Researcher: The target is the nickel-responsive transcriptional regulator NikR, from Geobacteraceae.

Target sequence: MKKSQGIKRICIALPESLADELDLVAASSSFPNRSNAVTEMLRDALISRREKLNLREVMAGSITIFYDESRNQIQQRLAEIQRSYLKEVVSSLNVMLENNYRMEVFIVQGPVYRLQGLSQELVACKGVETGKLTLTGTTLPPLHARKKQKQENMP

Starting minibinder: GSLEEELRRALEELLEEAKDEHGDEFADLFVDTALAALEVAKKLLKKNGKNKKTIVTFRFGDYTIEFTFQLESDSDDFTVVDIERRRR

Here is the predicted structure of the unmutated complex.
């Protein structure tokens, strides 16, 4: 049994405003004390970091952009970017907004580094206001639709 | 609820192909994403929009489906006014 993990004491220096925010969260939350609050927040952040560092893992997600459709050639440029990521862009939806703006949501699946690349290319396109990538499958096993269905062959 | 049911019915062929190629979970992701996008559109149309209509174009594989939605003041929700379907 590997339960006997000791406590390691460390000292860190933080910007004053960040330390003040930490104290506020720890005092107003359900955490028993500041050490517990830091431990749980750090644990969550490290798990999230390991997921992002696994850049070859296949994941699903969405990328949401807003753009002014009246800009010259913007729709052609967006289509060119999508063609470069044809394997990753599974589907899209485009919503007409006011003042010639459009919201476009790309539903994507592929290796994380490819999805990040797509998001970065969309954001770099002149006239695109955001390109936020949101990955799904944050539950215990990473979401991998093709792999999960093949391996389970049962559910 | 009823908007989700309308979407699933109108997108039936697209959703079946999505299930065949990417699994049931991805088809649900598609519908959930569409509903979330419509909620954003609803807020923007109510806050700043002069029009109570929006056009939403869905693309998956060879399918292109274009919905015209009307934001109803009574229910504060979208209803489908028109659907155009294309497959290449």
């Amino acid at each position: 049994m590997k339960k006997s993990q000791g406590i390691k004491r460390i000292c860190i220096a933080l910007p004053e405003s960040l330390a003040d925010e930490l104290d506020l969260v720890a005092a107003s939350s359900s955490f028993p004390n500041r050490s517990n609050a830091v431990t749980e927040m750090l644990r969550d952040a490290l798990i999230s970091r390991r997921e992002k560092l696994n850049l070859r893992e296949v994941m699903a997600g969405s990328i949401t952009i807003f753009y002014d459709e009246s800009r010259n050639q913007i729709q052609q440029r967006l289509a060119e970017i999508q063609r470069s990521y044809l394997k990753e862009v599974v589907s899209s939806l485009n919503v007409m907004l006011e003042n010639n703006y459009r919201m476009e949501v790309f539903i994507v699946q592929g290796p994380v580094y490819r999805l990040q690349g797509l998001s970065q290319e969309l954001v770099a396109c002149k006239g695109v206001e955001t390109g936020k990538l949101t990955l799904t499958g944050t539950t215990l096993p990473p979401l991998h639709a093709r792999k999960k269905q093949k391996q389970e062959n049962m559910p | 609820g009823s908007l989700e049911e309308e979407l699933r019915r109108a997108l039936e062929e697209l959703l079946e192909e999505a299930k065949d190629e990417h699994g049931d979970e991805f088809a649900d992701l598609f519908v959930d994403t569409a509903l979330a996008a419509l909620e954003v559109a609803k807020k923007l149309l109510k806050k700043n929009g002069k029009n109570k209509k929006t056009i939403v174009t869905f693309r998956f594989g060879d399918y292109t489906i274009e919905f015209t939605f009307q934001l109803e003041s009574d229910s504060d929700d979208f209803t489908v006014v028109d659907i155009e379907r294309r497959r290449r």

Modeller: Every structure and effect here is a computed prediction, unconfirmed by experiment.

Researcher: What does E25V do in the binder's second helix?

Modeller: It is predicted to be harmful. Neither glutamate nor valine keeps a steady contact with the target, but the pose shifts: the binder's F26, F30 and A37 gain partners, while its T33 leaves target I107. These contacts do not clearly explain the loss. The starting design remains the reference.

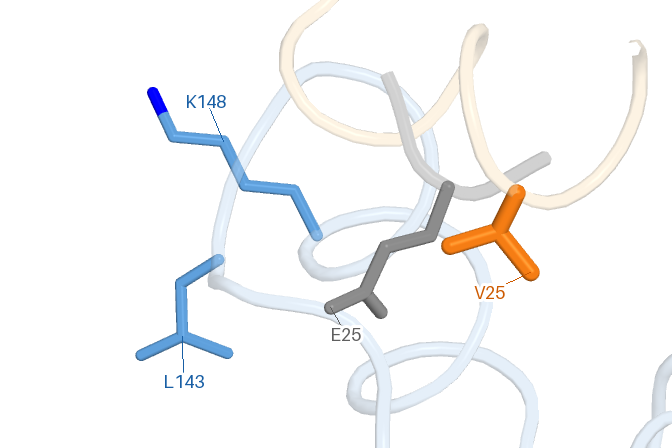
E25V near target L143 and K148, with the old side chain gray, the new one orange and target residues blue. These views use one predicted model apiece and draw its polar contacts as dashes; a bond that most other predictions lack is treated as absent in the text.

Researcher: What about K53R and T57I, both in the first strand?

Modeller: The pair is predicted to be neutral and is not kept. Binder position 53 has no lasting contact with either residue. Position 57 pairs with target N94 through backbone hydrogen bonds, which isoleucine makes just as threonine does.

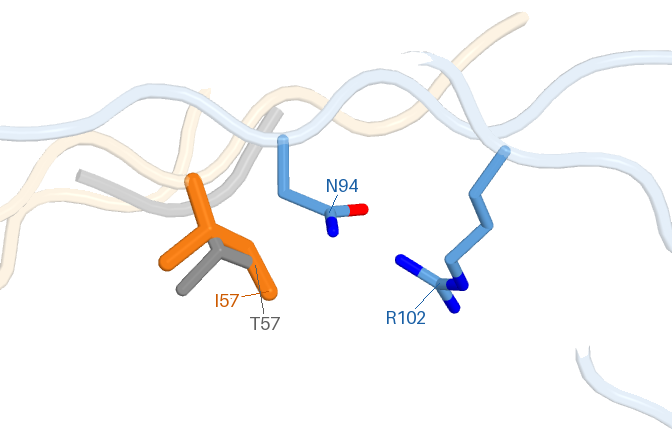
T57I with target N94 and R102.

Researcher: And T57I with G23E, in the second helix?

Modeller: This variant is predicted to bind more weakly. The pairing with target N94 survives, and binder position 23 stays out of contact. Nearby packing rearranges, with the binder's H22 leaving target V90 and its F30 moving from target S91 to L93. Since T57I was tolerated before, G23E is the likelier cause, though it is not isolated.

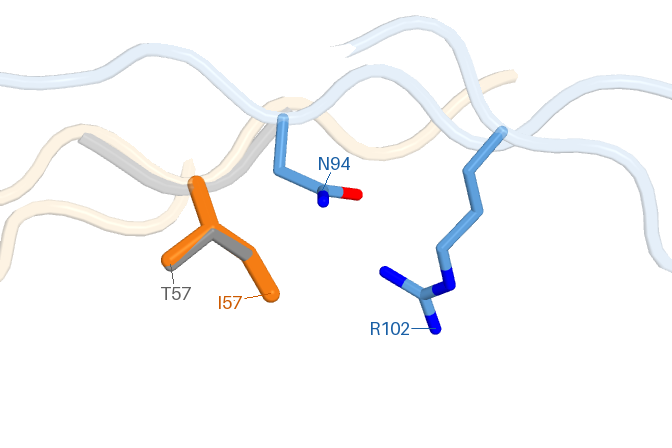
T57I beside target N94 and R102.

Researcher: How does T57I fare with F60L, further along that strand?

Modeller: The predicted effect is negative. The binder's I57 still pairs with target N94. However, its F60 lay against target V90 and S91, whereas leucine meets target L143 in a shifted pose, and binder H22 loses V90. Leucine may be a poor substitute for the ring at this site.

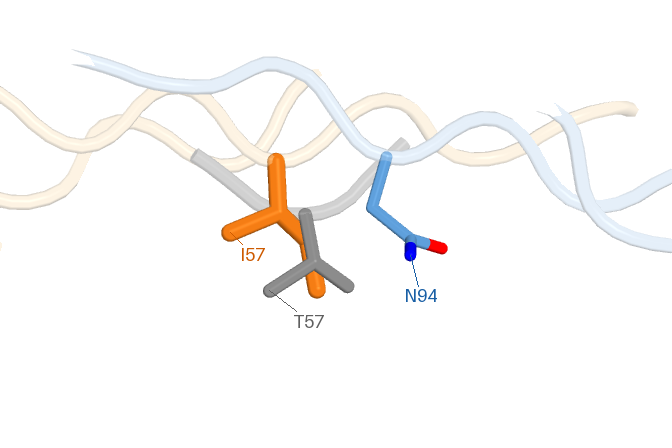
T57I next to target N94.

Researcher: What happens with E21Q, in the loop before the second helix?

Modeller: It is predicted to be harmless, without any gain. The glutamate had no stable partner, and the glutamine variant makes a hydrogen bond involving backbone with target R146. That bond appears to add little, and the reference stays.

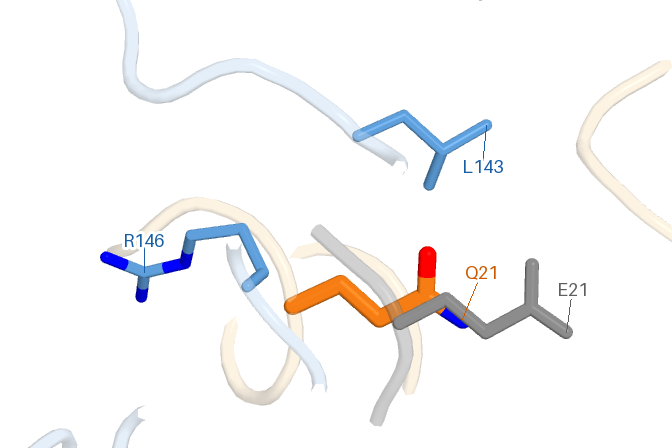
E21Q with target L143 and R146.

Researcher: Next come G23E and F30E, both in the second helix.

Modeller: Together they are predicted to be strongly deleterious, and no reliable bound arrangement emerges. In the reference, binder G23 is out of contact, while F30 rests on target S91 and I107. G23E appeared in a milder loss earlier, so the likely main problem is replacing a hydrophobic ring with a charge that is costly to bury.

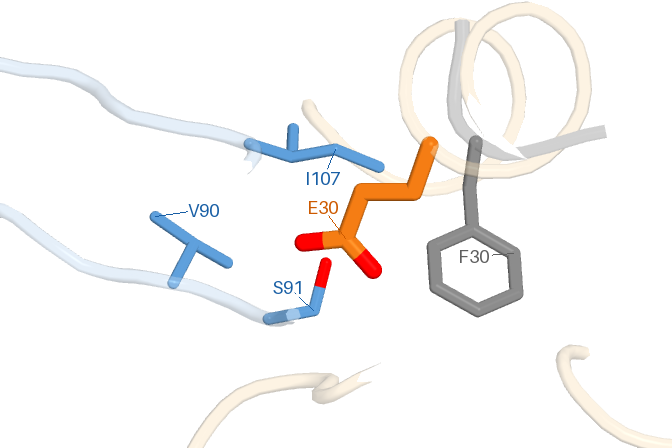
F30E laid onto the reference pose, with target V90, S91 and I107.

Researcher: What of E25L with G49Y, in the loop after that helix?

Modeller: Weaker binding is predicted. Neither position engages the target steadily, before or after. Binder R59 gains a hydrogen bond to target Q82, but binder F26 loses target I107 and binder F60 loses target S91. Both variants with a hydrophobic residue at 25 fare worse, though here G49Y could contribute.

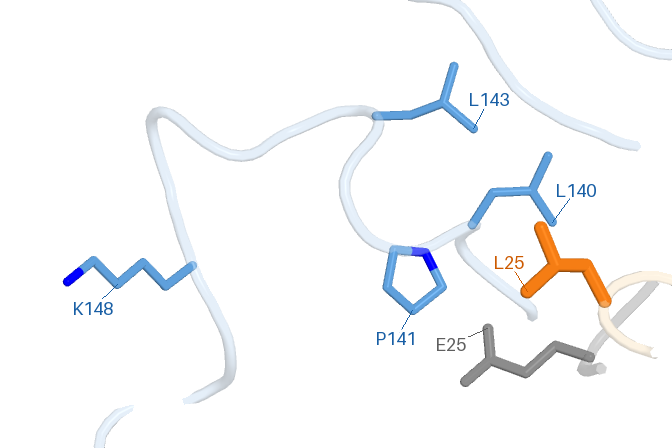
E25L near target L140, P141, L143 and K148.

Researcher: And L44D in the second helix, with F58S in the first strand?

Modeller: This variant is predicted to bind more tightly and becomes the reference. The binder's L44 lay against target L97. Aspartate keeps that contact, reaches target E98 and hydrogen-bonds to its backbone, which may offset bringing like charges together.

At binder position 58, the ring on target L93 gives way to a serine bonded to the backbone of target S92. The binder's F30 and T33 now reach L93, suggesting that the smaller residue makes room for the helix. Neither change can be credited alone.

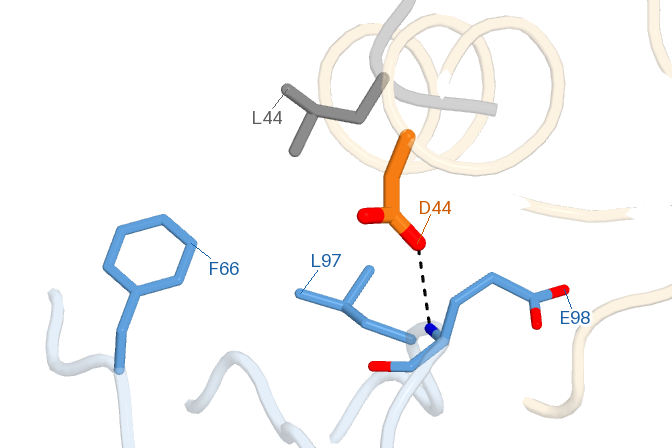
L44D with target F66, L97 and E98.

Researcher: What does S58Q do to that design?

Modeller: It is predicted to be deleterious. Glutamine gives up the bond to target S92 and settles on target L93, while the binder's F30 and T33 lose L93 and return to their earlier partners. A longer side chain seems to compete with the helix, as phenylalanine may have. Serine stays.

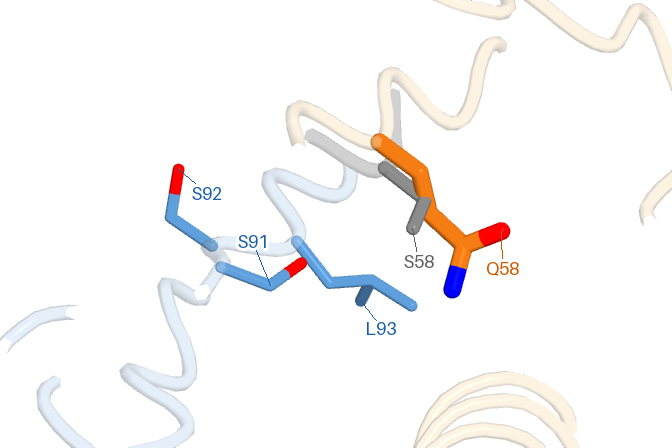
S58Q with target S91, S92 and L93.

Researcher: How about T54A in the first strand and T79S in the third?

Modeller: Their predicted effect is negative. Binder T54 hydrogen-bonds to the backbone of target M96, and alanine, lacking a hydroxyl, loses the contact. Binder position 79 has no steady partner either way, so the missing bond is the more plausible cause.

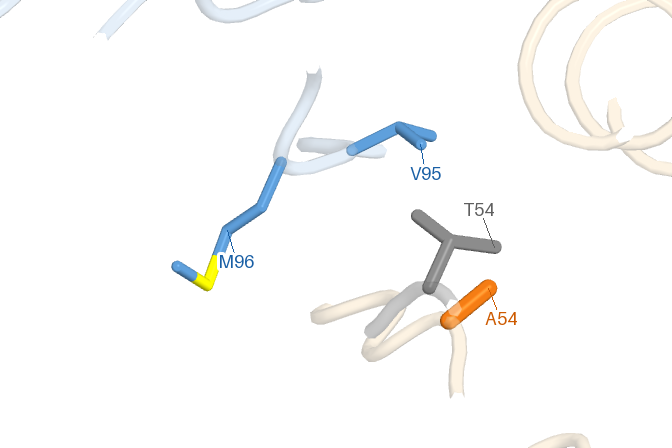
T54A with target V95 and M96.

Researcher: What does F60T do in the first strand?

Modeller: It is predicted to be helpful and is carried into the new reference. The phenylalanine touched only target V90 at this stage. Threonine instead sits against target S91 and hydrogen-bonds to it. A small polar residue seems to suit this serine, offering a bond that neither phenylalanine nor leucine side chains can make.

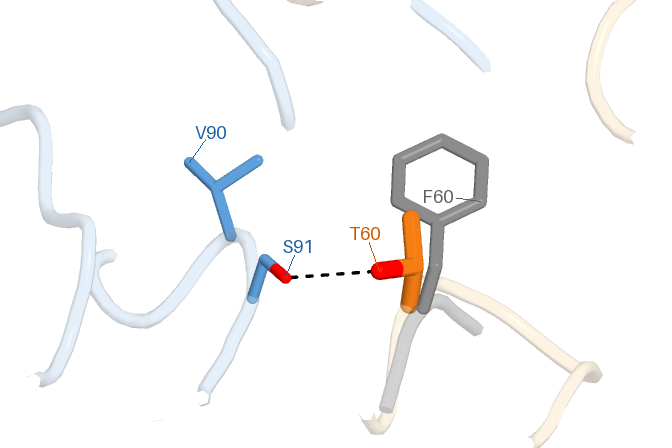
F60T with target V90 and S91.

Researcher: And F26W with L29F, in the second helix?

Modeller: Much weaker binding is predicted. Binder F26 covered target V90, S91 and I107, but tryptophan abandons them for target L143. At binder position 29, phenylalanine keeps leucine's contact with I107 and spreads onto target G61, T136 and L140. The added bulk may crowd position 26 off its patch, though the two effects cannot be separated.

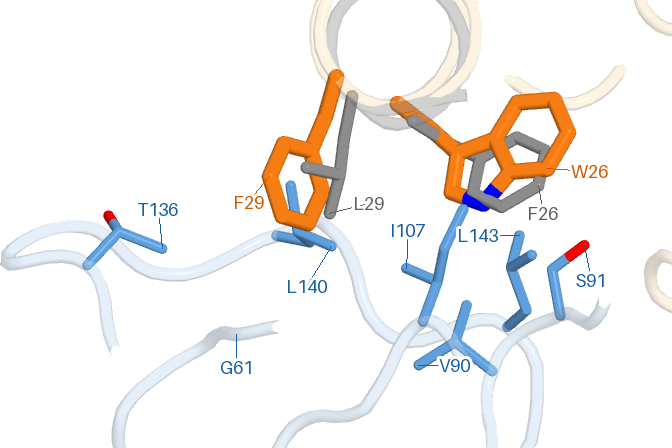
F26W and L29F with target G61, V90, S91, I107, T136, L140 and L143.

Researcher: What about E21D in the loop and I55A in the first strand?

Modeller: The combination is predicted to be harmful. Binder position 21 makes no steady contact with either acid. At 55, alanine preserves the backbone pairing with target M96 but loses isoleucine's packing against it. That hydrophobic contact probably matters, and alanine also favors strands less.

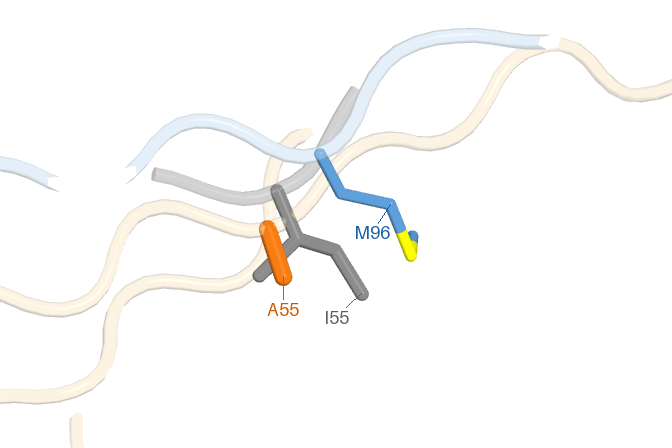
I55A with target M96.

Researcher: Next, L45R in the second helix and R59Q in the first strand?

Modeller: They are predicted to be neutral, so the reference is unchanged. Binder L45 touched target E98, and arginine adds a salt bridge to it and a hydrogen bond to the backbone of target M96. Binder position 59 keeps its backbone bonds to target S91 and S92. The new polar contacts may only repay the cost of shedding water, or R59Q may mask a gain.

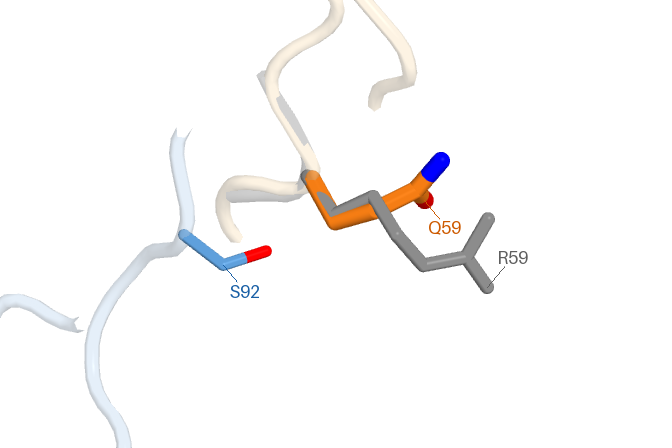
R59Q with target S92.

Researcher: How does S58Q fare now that T60 is present?

Modeller: The predicted effect is again negative. Here the binder's serine only grazes target S91, S92 and L93, while glutamine hydrogen-bonds to S91 and lies against L93. The contacts alone do not explain this loss, but both comparisons favor the smaller residue.

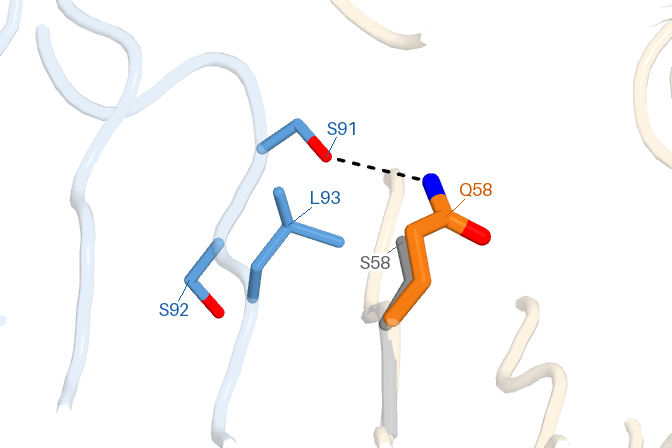
S58Q beside target S91, S92 and L93.

Researcher: And H22N, in the loop before the second helix, with F26W?

Modeller: This variant is predicted to bind more weakly. Asparagine keeps histidine's contact with target P141. Tryptophan retains target V90 and I107, adds L140 and L143 and bonds to the backbone of P141, but loses S91. Binder D44 also comes close to the like charge of target E98. Both tryptophan variants fare worse, suggesting that phenylalanine fits better, though each carries a second change.

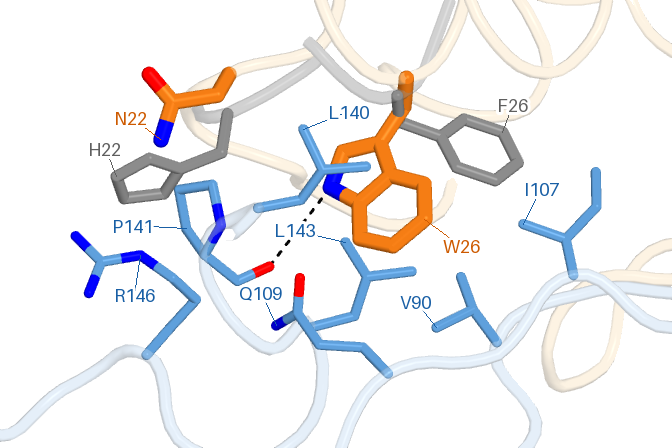
F26W and H22N with target V90, I107, Q109, L140, P141, L143 and R146.

Researcher: Which design comes out best overall?

Modeller: The one carrying L44D, F58S and F60T. It is predicted to bind more tightly than the start, with a confidently modelled interface.

Final sequence: GSLEEELRRALEELLEEAKDEHGDEFADLFVDTALAALEVAKKDLKKNGKNKKTIVTSRTGDYTIEFTFQLESDSDDFTVVDIERRRR

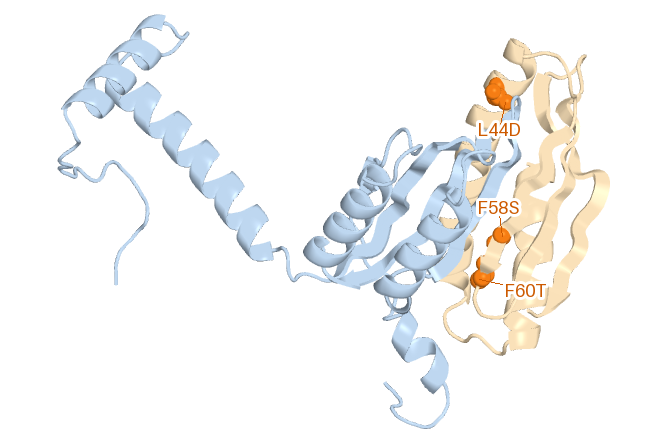
The final complex, with the target pale blue, the binder pale orange and side chains that differ from the start as orange spheres.

Researcher: What does this target want from a binder?

Modeller: The predictions favor a strand paired with the target's strand, backed by a helix covering the neighboring hydrophobic surface. Binder positions 55, 57 and 59 pair with target M96, N94 and S92. Side chains at 57 and 59 seem flexible, while 55 appears to need hydrophobic bulk. Hydroxyls are favored at 54, for the backbone of target M96, and at 60, for target S91. A small serine suits 58.

On the binder's helix, the favored design has phenylalanines at 26 and 30 over target V90, L93 and I107, supported by L29, T33, A37 and V40. Its D44 reaches the backbone of target E98, although that change is only assessed alongside F58S.

The predictions argue against a charge at binder position 30, larger rings at 26 and 29 together, glutamine at 58, leucine at 60 and hydrophobic residues at 25. Additional contacts alone do not reliably improve predicted binding.